# Mutating a helical minibinder against primosomal replication protein N

This site on bacterial primosomal replication protein N posed a problem of mixed chemistry. Its strands presented hydrophobic side chains beside polar backbone groups, while its loops carried serines and basic residues. A binder had to cover the greasy surface and still replace the hydrogen bonds those polar groups would otherwise make with water.

Every structure and binding effect described here was computed, not measured.

Target sequence: MNKLQIDGEITFEDQIRHTPSGLVVQRFKIKHKSLQEEANSKKQVGIEVEAIFINRDIRKEIQVGKKGLFMGFMDKKSYKSTQLIFHVTEIKF

Starting binder, 65 residues: SMEARAQRLYGVLVAALDSGKLSGEREYRARSSLFQLEEFAAQGPAADKEELQMLMDDVERRFAS

Modelled complex:
Amino acid sequence: MNKLQIDGEITFEDQIRHTPSGLVVQRFKIKHKSLQEEANSKKQVGIEVEAIFINRDIRKEIQVGKKGLFMGFMDKKSYKSTQLIFHVTEIKF
Amino acid sequence: SMEARAQRLYGVLVAALDSGKLSGEREYRARSSLFQLEEFAAQGPAADKEELQMLMDDVERRFAS
């Protein structure tokens, strides 16, 4: 199972790309902060996740400053890469 | 050739997406694979051939039976 769910705020959006096959590709960054519990200790978590949304239509709510719940899966940027990208399949704003 | 294989798999992905039979994560993976094939095509001769080969193998396994 490779399913990820994170809430956060969009802090960056790249230029929207349209592909020859009619896909719309939106790249953005999600900033997440939370207080988590690990081994009966509280830990402040602050991360920024690189994300991509690939659909037939523009998701207009993907804008800097918007907060949401992002769901999807984690993958490498390429088969040889050690860098990760969050493929967002569903967003609740 | 790699180009011929890529064109065939592009067609397979387009047909799969147009069929209306894909949904959920499988539909998204088809879109993502199609996007990646388009990115490699745009790179032309500069494309990393090993990366393209691995992508095509994955697409073939998932969508071409």

The binder began with helix 2 across the target's strands and helix 3 against the target loop containing Ser78, Tyr79 and Lys80. All mutations were in the binder, and each candidate was built from and compared with the reference, the best design up to that point.

## Tyrosine 10 to methionine, tyrosine 28 to phenylalanine, phenylalanine 35 to tyrosine, glutamate 51 to aspartate

Tyr10 was peripheral, Tyr28 hydrogen-bonded to the target backbone at Ile52 and Ile54, Phe35 covered target Thr19, Val25 and Ile54, and Glu51 held the Ser78 loop. The candidate was predicted to bind worse.

Tyr35 gained a hydrogen bond to target Arg17, but Phe28 lost both backbone bonds and the shorter Asp51 let go of target Ser78. Those losses probably outweighed the gain.

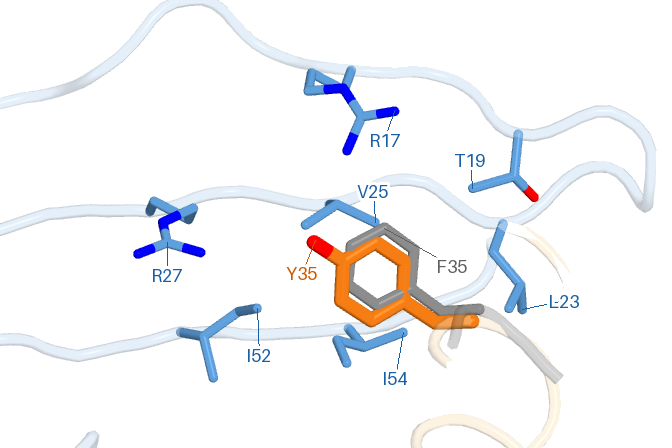
Phenylalanine 35 (gray) to tyrosine (orange), with target residues including Arg17, Val25 and Ile54 in blue. Throughout, dashed lines are the polar contacts of just the one model drawn; the text goes by what most predictions agree on, which may be fewer bonds.

## Arginine 29 to phenylalanine, leucine 34 to tyrosine, aspartate 48 to tyrosine, leucine 55 to valine

Arg29 rested on target Phe73, Leu34 met target Ser21 and Leu23, and Asp48 paired with target Lys80; Leu55 had no steady partner. These mutations were expected to hurt badly, and no reliable complex emerged. Added aromatic bulk and a lost salt bridge were plausible causes.

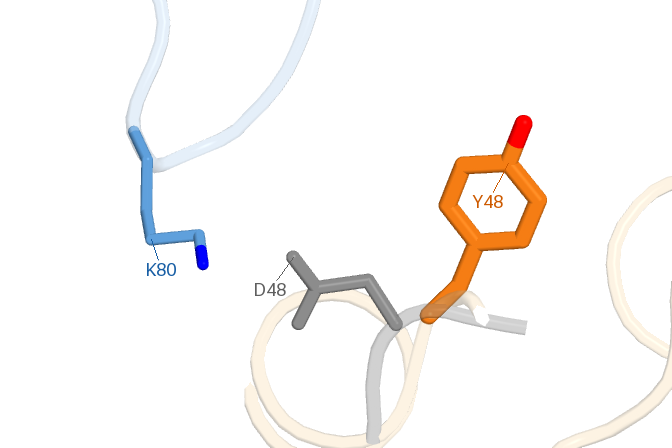
Aspartate 48 to tyrosine near target Lys80, overlaid on the reference pose.

## Tyrosine 28 to asparagine

Besides its backbone bonds, Tyr28 nestled against target Ile54, Phe73, His87 and Thr89. Asparagine underperformed in silico, leaving the binder's placement uncertain. Its amide can hydrogen-bond, but was perhaps too close to the helix to reach the target strand.

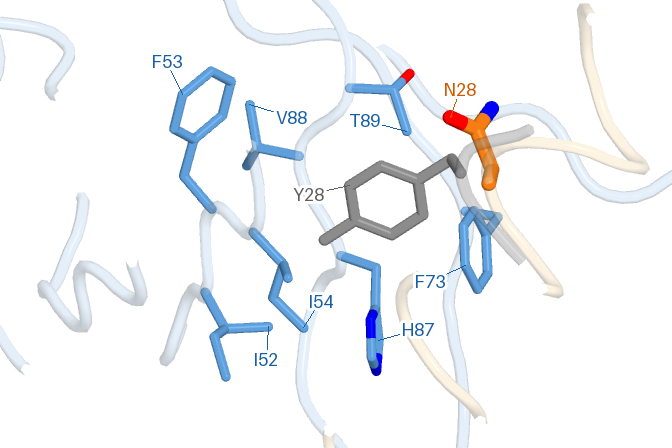
Tyrosine 28 to asparagine among target Ile52, Ile54, Phe73 and His87.

## Leucine 34 to threonine, glutamate 38 to lysine, glutamate 39 to valine, glutamate 51 to tryptophan

Leu34 touched target Leu23, Glu38 hydrogen-bonded to target Thr19 and Ser21, Glu39 paired with target Arg17, and Glu51 held the Ser78 loop. Predicted binding weakened sharply, with no dependable pose. Removing three carboxylates from a face meeting hydroxyls and basic groups was the likely trouble.

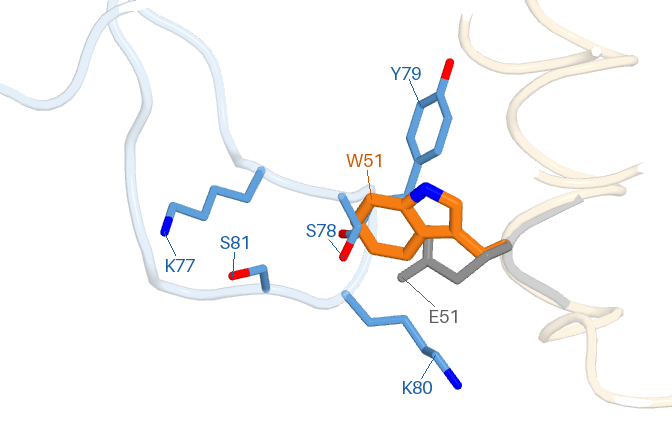
Glutamate 51 to tryptophan beside target Lys77 through Ser81, overlaid on the reference pose.

## Glutamate 25 to isoleucine, arginine 29 to glutamate, glutamate 51 to leucine, aspartate 58 to asparagine

Glu25 grazed target Phe73, Arg29 lay against it, Glu51 bonded to the Ser78 loop, and Asp58 had no lasting contact. This candidate was predicted to bind far worse. Its geometry was unresolved, though leucine's inability to hydrogen-bond and the charge reversal may both have contributed.

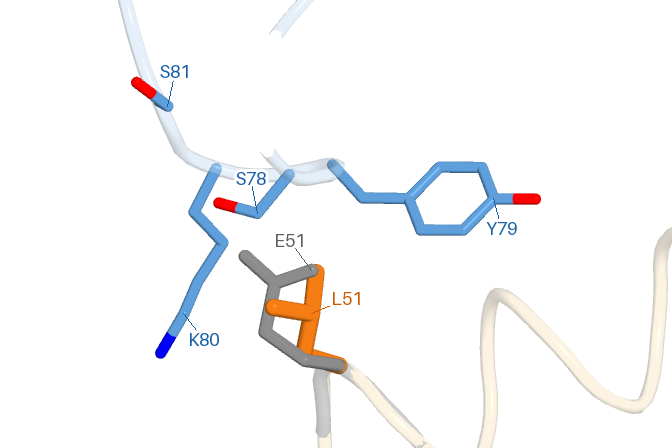
Glutamate 51 to leucine beside target Ser78 through Ser81, overlaid on the reference pose.

## Glutamate 51 to phenylalanine

Glu51 hydrogen-bonded to target Ser78 and the backbone of Tyr79 and Lys80. This single mutation was expected to hurt greatly, and the binder could not be placed reliably. A carboxylate can gather several donors from one loop, a job a phenyl ring presumably could not replace by packing.

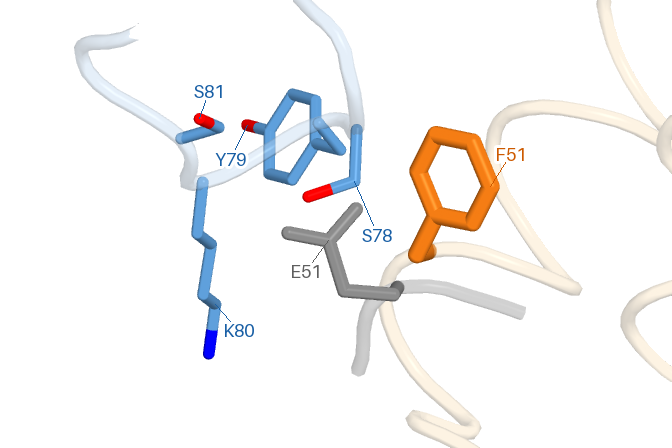
Glutamate 51 to phenylalanine with target Ser78, Tyr79 and Lys80.

## Glutamate 50 to leucine

Glu50 formed a salt bridge with target Lys80. Leucine was predicted to weaken binding and gave no trustworthy pose. The charge pair apparently mattered, although the penalty was smaller than for phenylalanine next door.

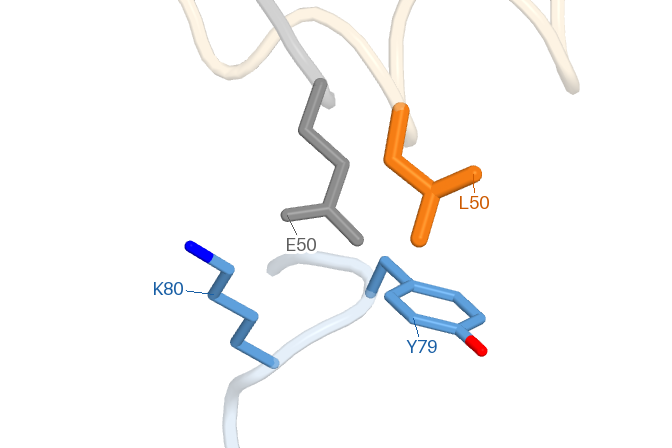
Glutamate 50 to leucine near target Tyr79 and Lys80.

## Tyrosine 28 to isoleucine, arginine 31 to tryptophan, phenylalanine 35 to tyrosine, glutamate 51 to tyrosine

Tyr28, Arg31 and Phe35 all contacted target Ile54, while Glu51 held the Ser78 loop. The combination underperformed severely in silico. No clear arrangement emerged, perhaps because both side chains that bonded to target backbone were replaced at once.

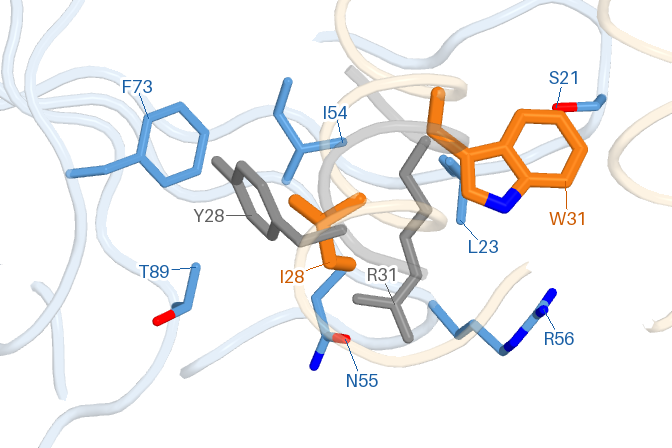
Tyrosine 28 to isoleucine and arginine 31 to tryptophan near target Leu23, Ile54 and Phe73.

## Arginine 5 to tyrosine

Arg5, on helix 1, made no steady contact with the target. The candidate was predicted to bind better and became the reference, carrying Tyr5 forward.

Tyr5 found no partner either, but Tyr28 gained a hydrogen bond to target His87, and Arg31 one to the backbone of target Ile54. The effect was presumably indirect, perhaps through altered helix packing.

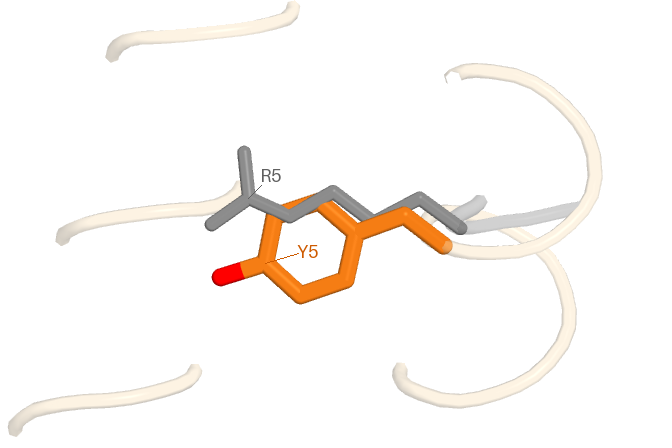
Arginine 5 to tyrosine, with no target residue close enough to draw.

## Glutamate 3 to arginine, glutamate 25 to aspartate, serine 32 to leucine, arginine 62 to glutamine

Glu3 and Arg62 lacked stable target contacts, Glu25 brushed target Lys3 and Phe73, and Ser32 just reached target Ile54 and His87. Together the mutations were expected to hurt.

Leu32 settled against target His87 and Phe35 reached target Ile52, but Tyr28 lost its bond to Ile52 and its packing with Ile54 and His87. The larger leucine may have crowded the tyrosine, one helical turn away.

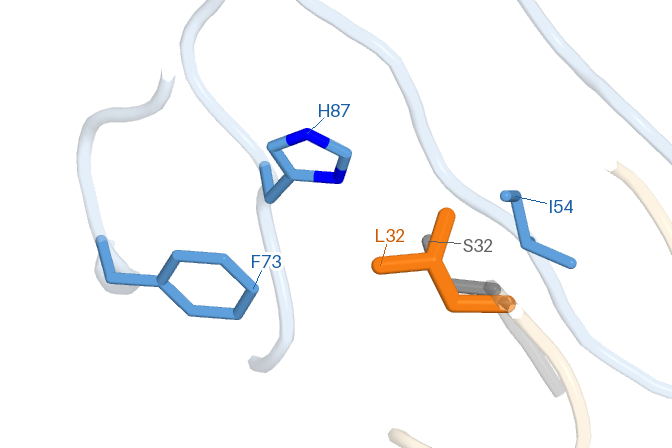
Serine 32 to leucine with target Ile54, Phe73 and His87.

## Arginine 31 to alanine

Arg31 lay along target Leu23, Ile54 and Asn55 and bonded to the Ile54 backbone. Alanine was predicted to bind much worse, without a well-defined pose. In this background, a methyl group apparently could not replace those contacts.

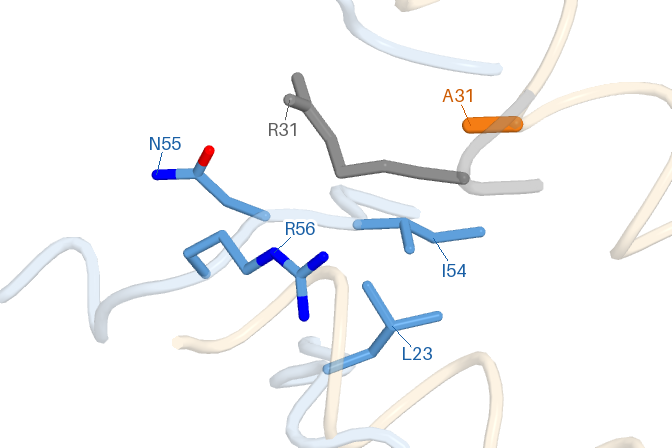
Arginine 31 to alanine near target Leu23, Ile54 and Asn55, overlaid on the reference pose.

## Tyrosine 28 to arginine, serine 32 to leucine, phenylalanine 35 to methionine, glutamate 38 to glutamine

Tyr28 bonded to the target strand with Ser32 alongside, Phe35 covered target Val25 and Ile54, and Glu38 held target Thr19 and Ser21. These mutations were predicted to weaken binding greatly. The complex was too uncertain to interpret, but disturbing two hydrogen-bonding centers was a plausible cause.

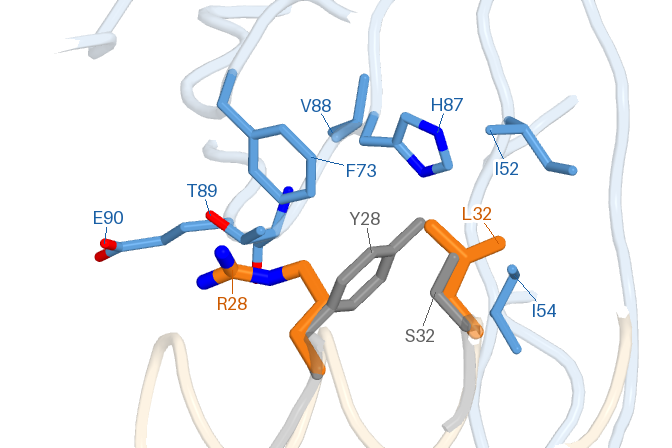
Tyrosine 28 to arginine and serine 32 to leucine near target Ile54, Phe73 and His87, overlaid on the reference pose.

## Glutamate 27 to lysine

Glu27 sat on helix 2 without a steady target partner. In silico, the charge reversal underperformed by a wide margin.

Lys27 also lacked a partner. Arg31 gained a hydrogen bond to target Asn55 but lost its hold on target Ile54, and Tyr28 lost its bond to target His87. This suggested an indirect disturbance, whose origin the contacts did not explain.

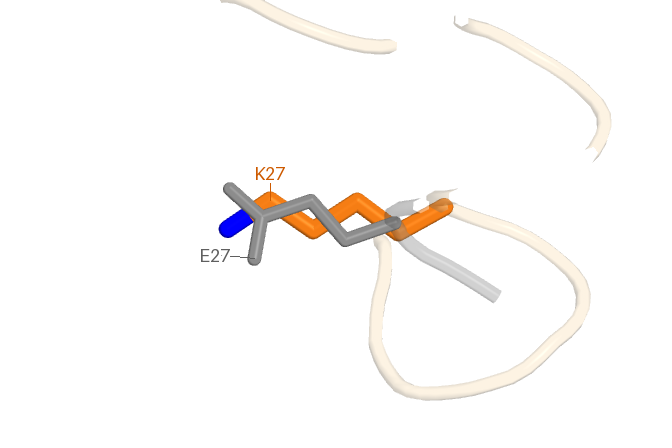
Glutamate 27 to lysine, with no target residue near enough to show.

## Tyrosine 10 to threonine, glutamate 25 to aspartate, glutamate 38 to lysine, glutamate 50 to histidine

Tyr10 and Glu25 made only glancing contacts, whereas Glu38 bonded to target Thr19 and Ser21 and Glu50 paired with target Lys80. The candidate was predicted to bind far worse and had no convincing placement. Lysine cannot accept hydrogen bonds as glutamate does, which probably compounded the loss of the salt bridge.

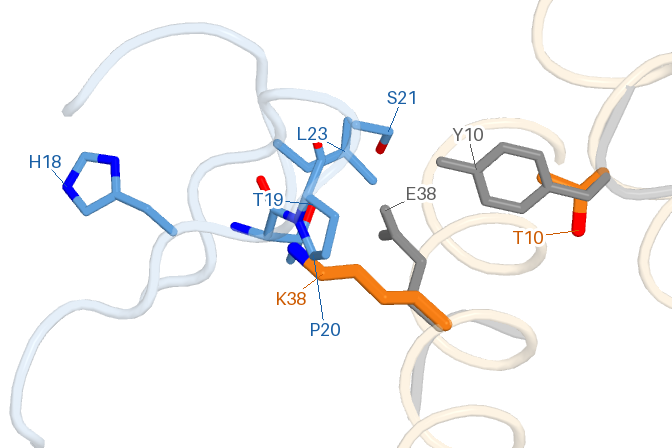
Glutamate 38 to lysine and tyrosine 10 to threonine near target Thr19, Pro20 and Ser21, overlaid on the reference pose.

## Leucine 17 to glutamine, arginine 29 to leucine, glutamate 38 to leucine, glutamate 39 to glutamine

Leu17 skimmed target Arg56, Arg29 met target Phe73, Glu38 held target Thr19 and Ser21, and Glu39 paired with target Arg17. The set was expected to hurt substantially. Docking became ambiguous, possibly because two adjacent acids disappeared together.

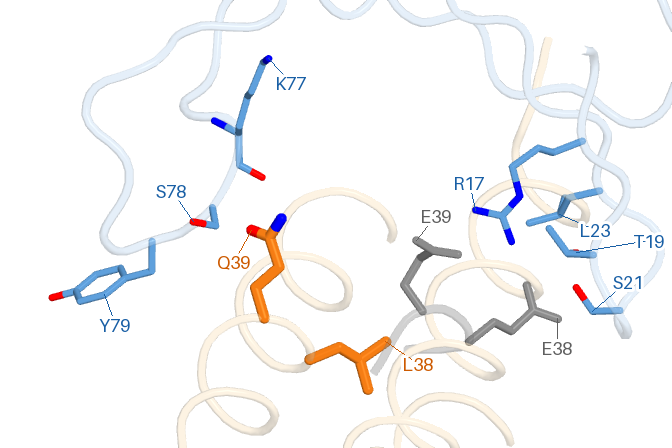
Glutamate 38 to leucine and glutamate 39 to glutamine near target Arg17, Thr19 and Ser21, overlaid on the reference pose.

## Tyrosine 28 to serine, arginine 31 to tyrosine, glutamate 51 to isoleucine, methionine 54 to tyrosine

Tyr28 and Arg31 bonded to target Ile54, while binder Glu51 and Met54 contacted target Tyr79. Predicted binding was much weaker, and no pose was credible. Serine was probably too short for the strand, and isoleucine offered the loop no polar group.

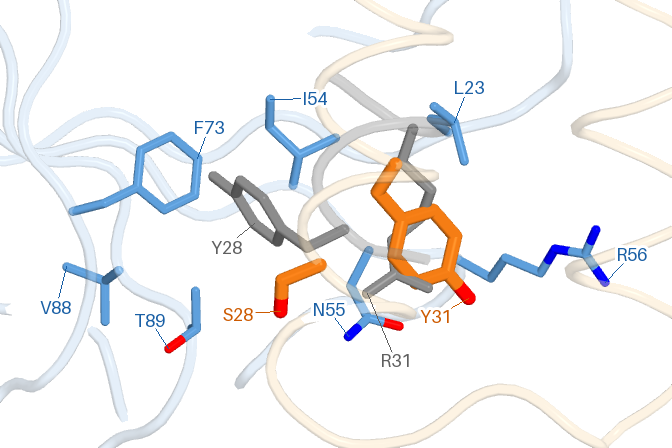
Tyrosine 28 to serine and arginine 31 to tyrosine with target Leu23, Ile54 and Phe73.

## Glutamate 51 to histidine

Glu51 still bonded to target Ser78 and the adjoining backbone. Histidine underperformed heavily in silico, leaving the complex poorly defined. Polarity alone seemed insufficient, and the loop likely favored glutamate's charge and reach.

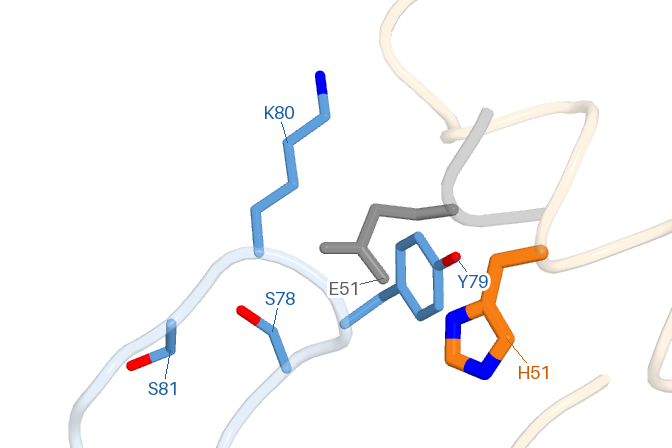
Glutamate 51 to histidine beside target Ser78 through Ser81.

## Arginine 29 to isoleucine

Arg29 leaned on target Phe73. Isoleucine was predicted to weaken binding severely, with no reliable orientation. A long, flexible cation can lie along an aromatic ring, which a short branched side chain may have been unable to imitate.

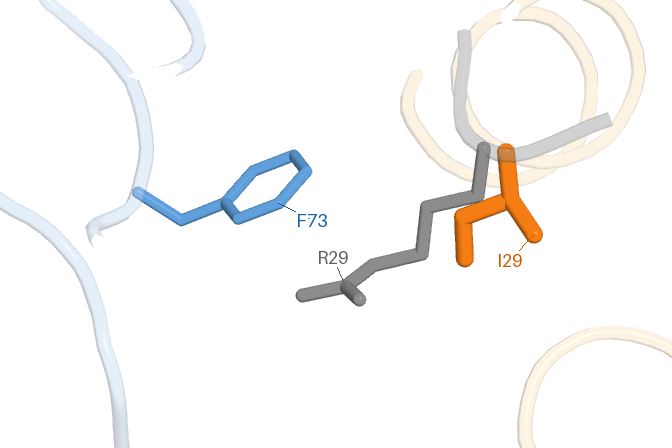
Arginine 29 to isoleucine near target Phe73, overlaid on the reference pose.

## Glutamate 27 to lysine, tyrosine 28 to glutamine, arginine 31 to alanine, serine 32 to alanine

Glu27 had no steady partner, Tyr28 and Arg31 bonded to the target strand, and Ser32 lightly touched target Ile54 and His87. This candidate outperformed the reference in silico, and all four mutations were kept.

Gln28 preserved the hydrogen bonds to target His87 and the backbone of Ile52 and Ile54, plausibly because its amide reached farther than asparagine's. Ala31 fitted against target Leu23 and Ile54, Lys27 grazed target Asn55, and Ala32 remained marginal. Elsewhere, Arg29 gained a salt bridge to target Asp75 and Asp58 a hydrogen bond to target Tyr79, while Phe35 left target Ile54.

Lys27 and Ala31 had each been predicted to hurt badly alone. Smaller neighbors may have let helix 2 seat differently, but no single mutation could be credited.

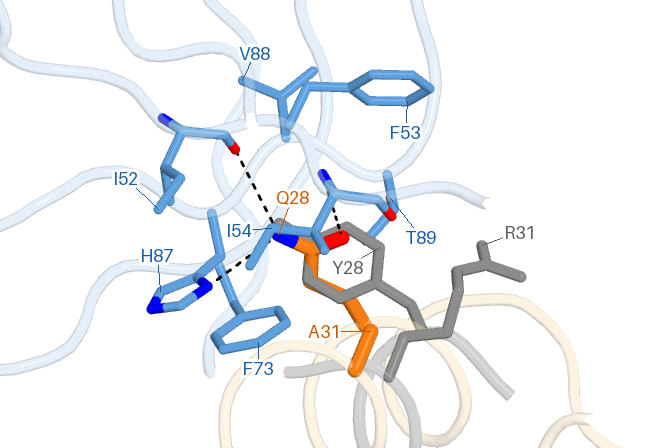
Tyrosine 28 to glutamine and arginine 31 to alanine with target Ile52, Ile54, Phe73 and His87.

## The final design and what the target favored

That last candidate, with Tyr5, Lys27, Gln28, Ala31 and Ala32, was the best overall and was predicted to bind far better than the start, through a confidently modelled interface.

Final sequence: SMEAYAQRLYGVLVAALDSGKLSGERKQRAAASLFQLEEFAAQGPAADKEELQMLMDDVERRFAS

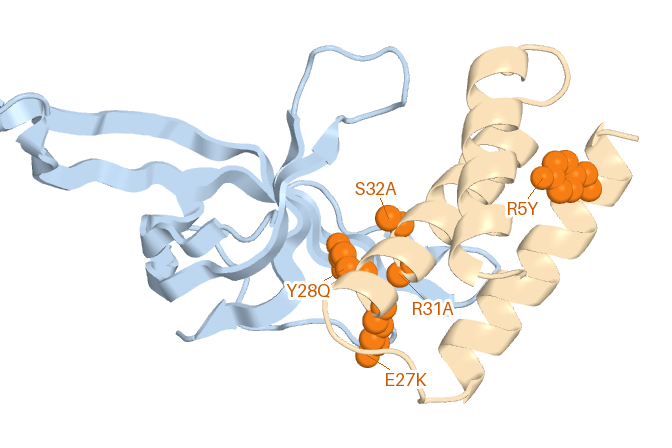
The final complex, with the target pale blue, the binder pale orange and side chains that differ from the start as orange spheres.

The predictions favored hydrogen bonds to target backbone from three binder positions. Position 28 suited a polar group able to reach target Ile52 and Ile54: tyrosine, or glutamine with its accompanying mutations. Glutamate was favored at 38, facing target Thr19 and Ser21, although it was never changed alone, and at 51, facing the Ser78 loop.

Around these, the favored design kept Arg29 against target Phe73 and Asp75, nonpolar Ala31, Leu34 and Phe35 over the target's Leu23, Val25 and Ile54 patch, and Met54, Leu55 and Asp58 around target Tyr79. Acids at binder positions 18 and 39 met target Arg56 and Arg17, and those at 48 and 50 met target Lys80.

The predictions argued against stripping the interface glutamates, putting a short or nonpolar side chain at 28, replacing Arg29 with a hydrophobe and, more tentatively, adding bulk at 32. They favored Lys27 and Ala31 only within the combined change, so those neighboring positions on helix 2 were best judged together.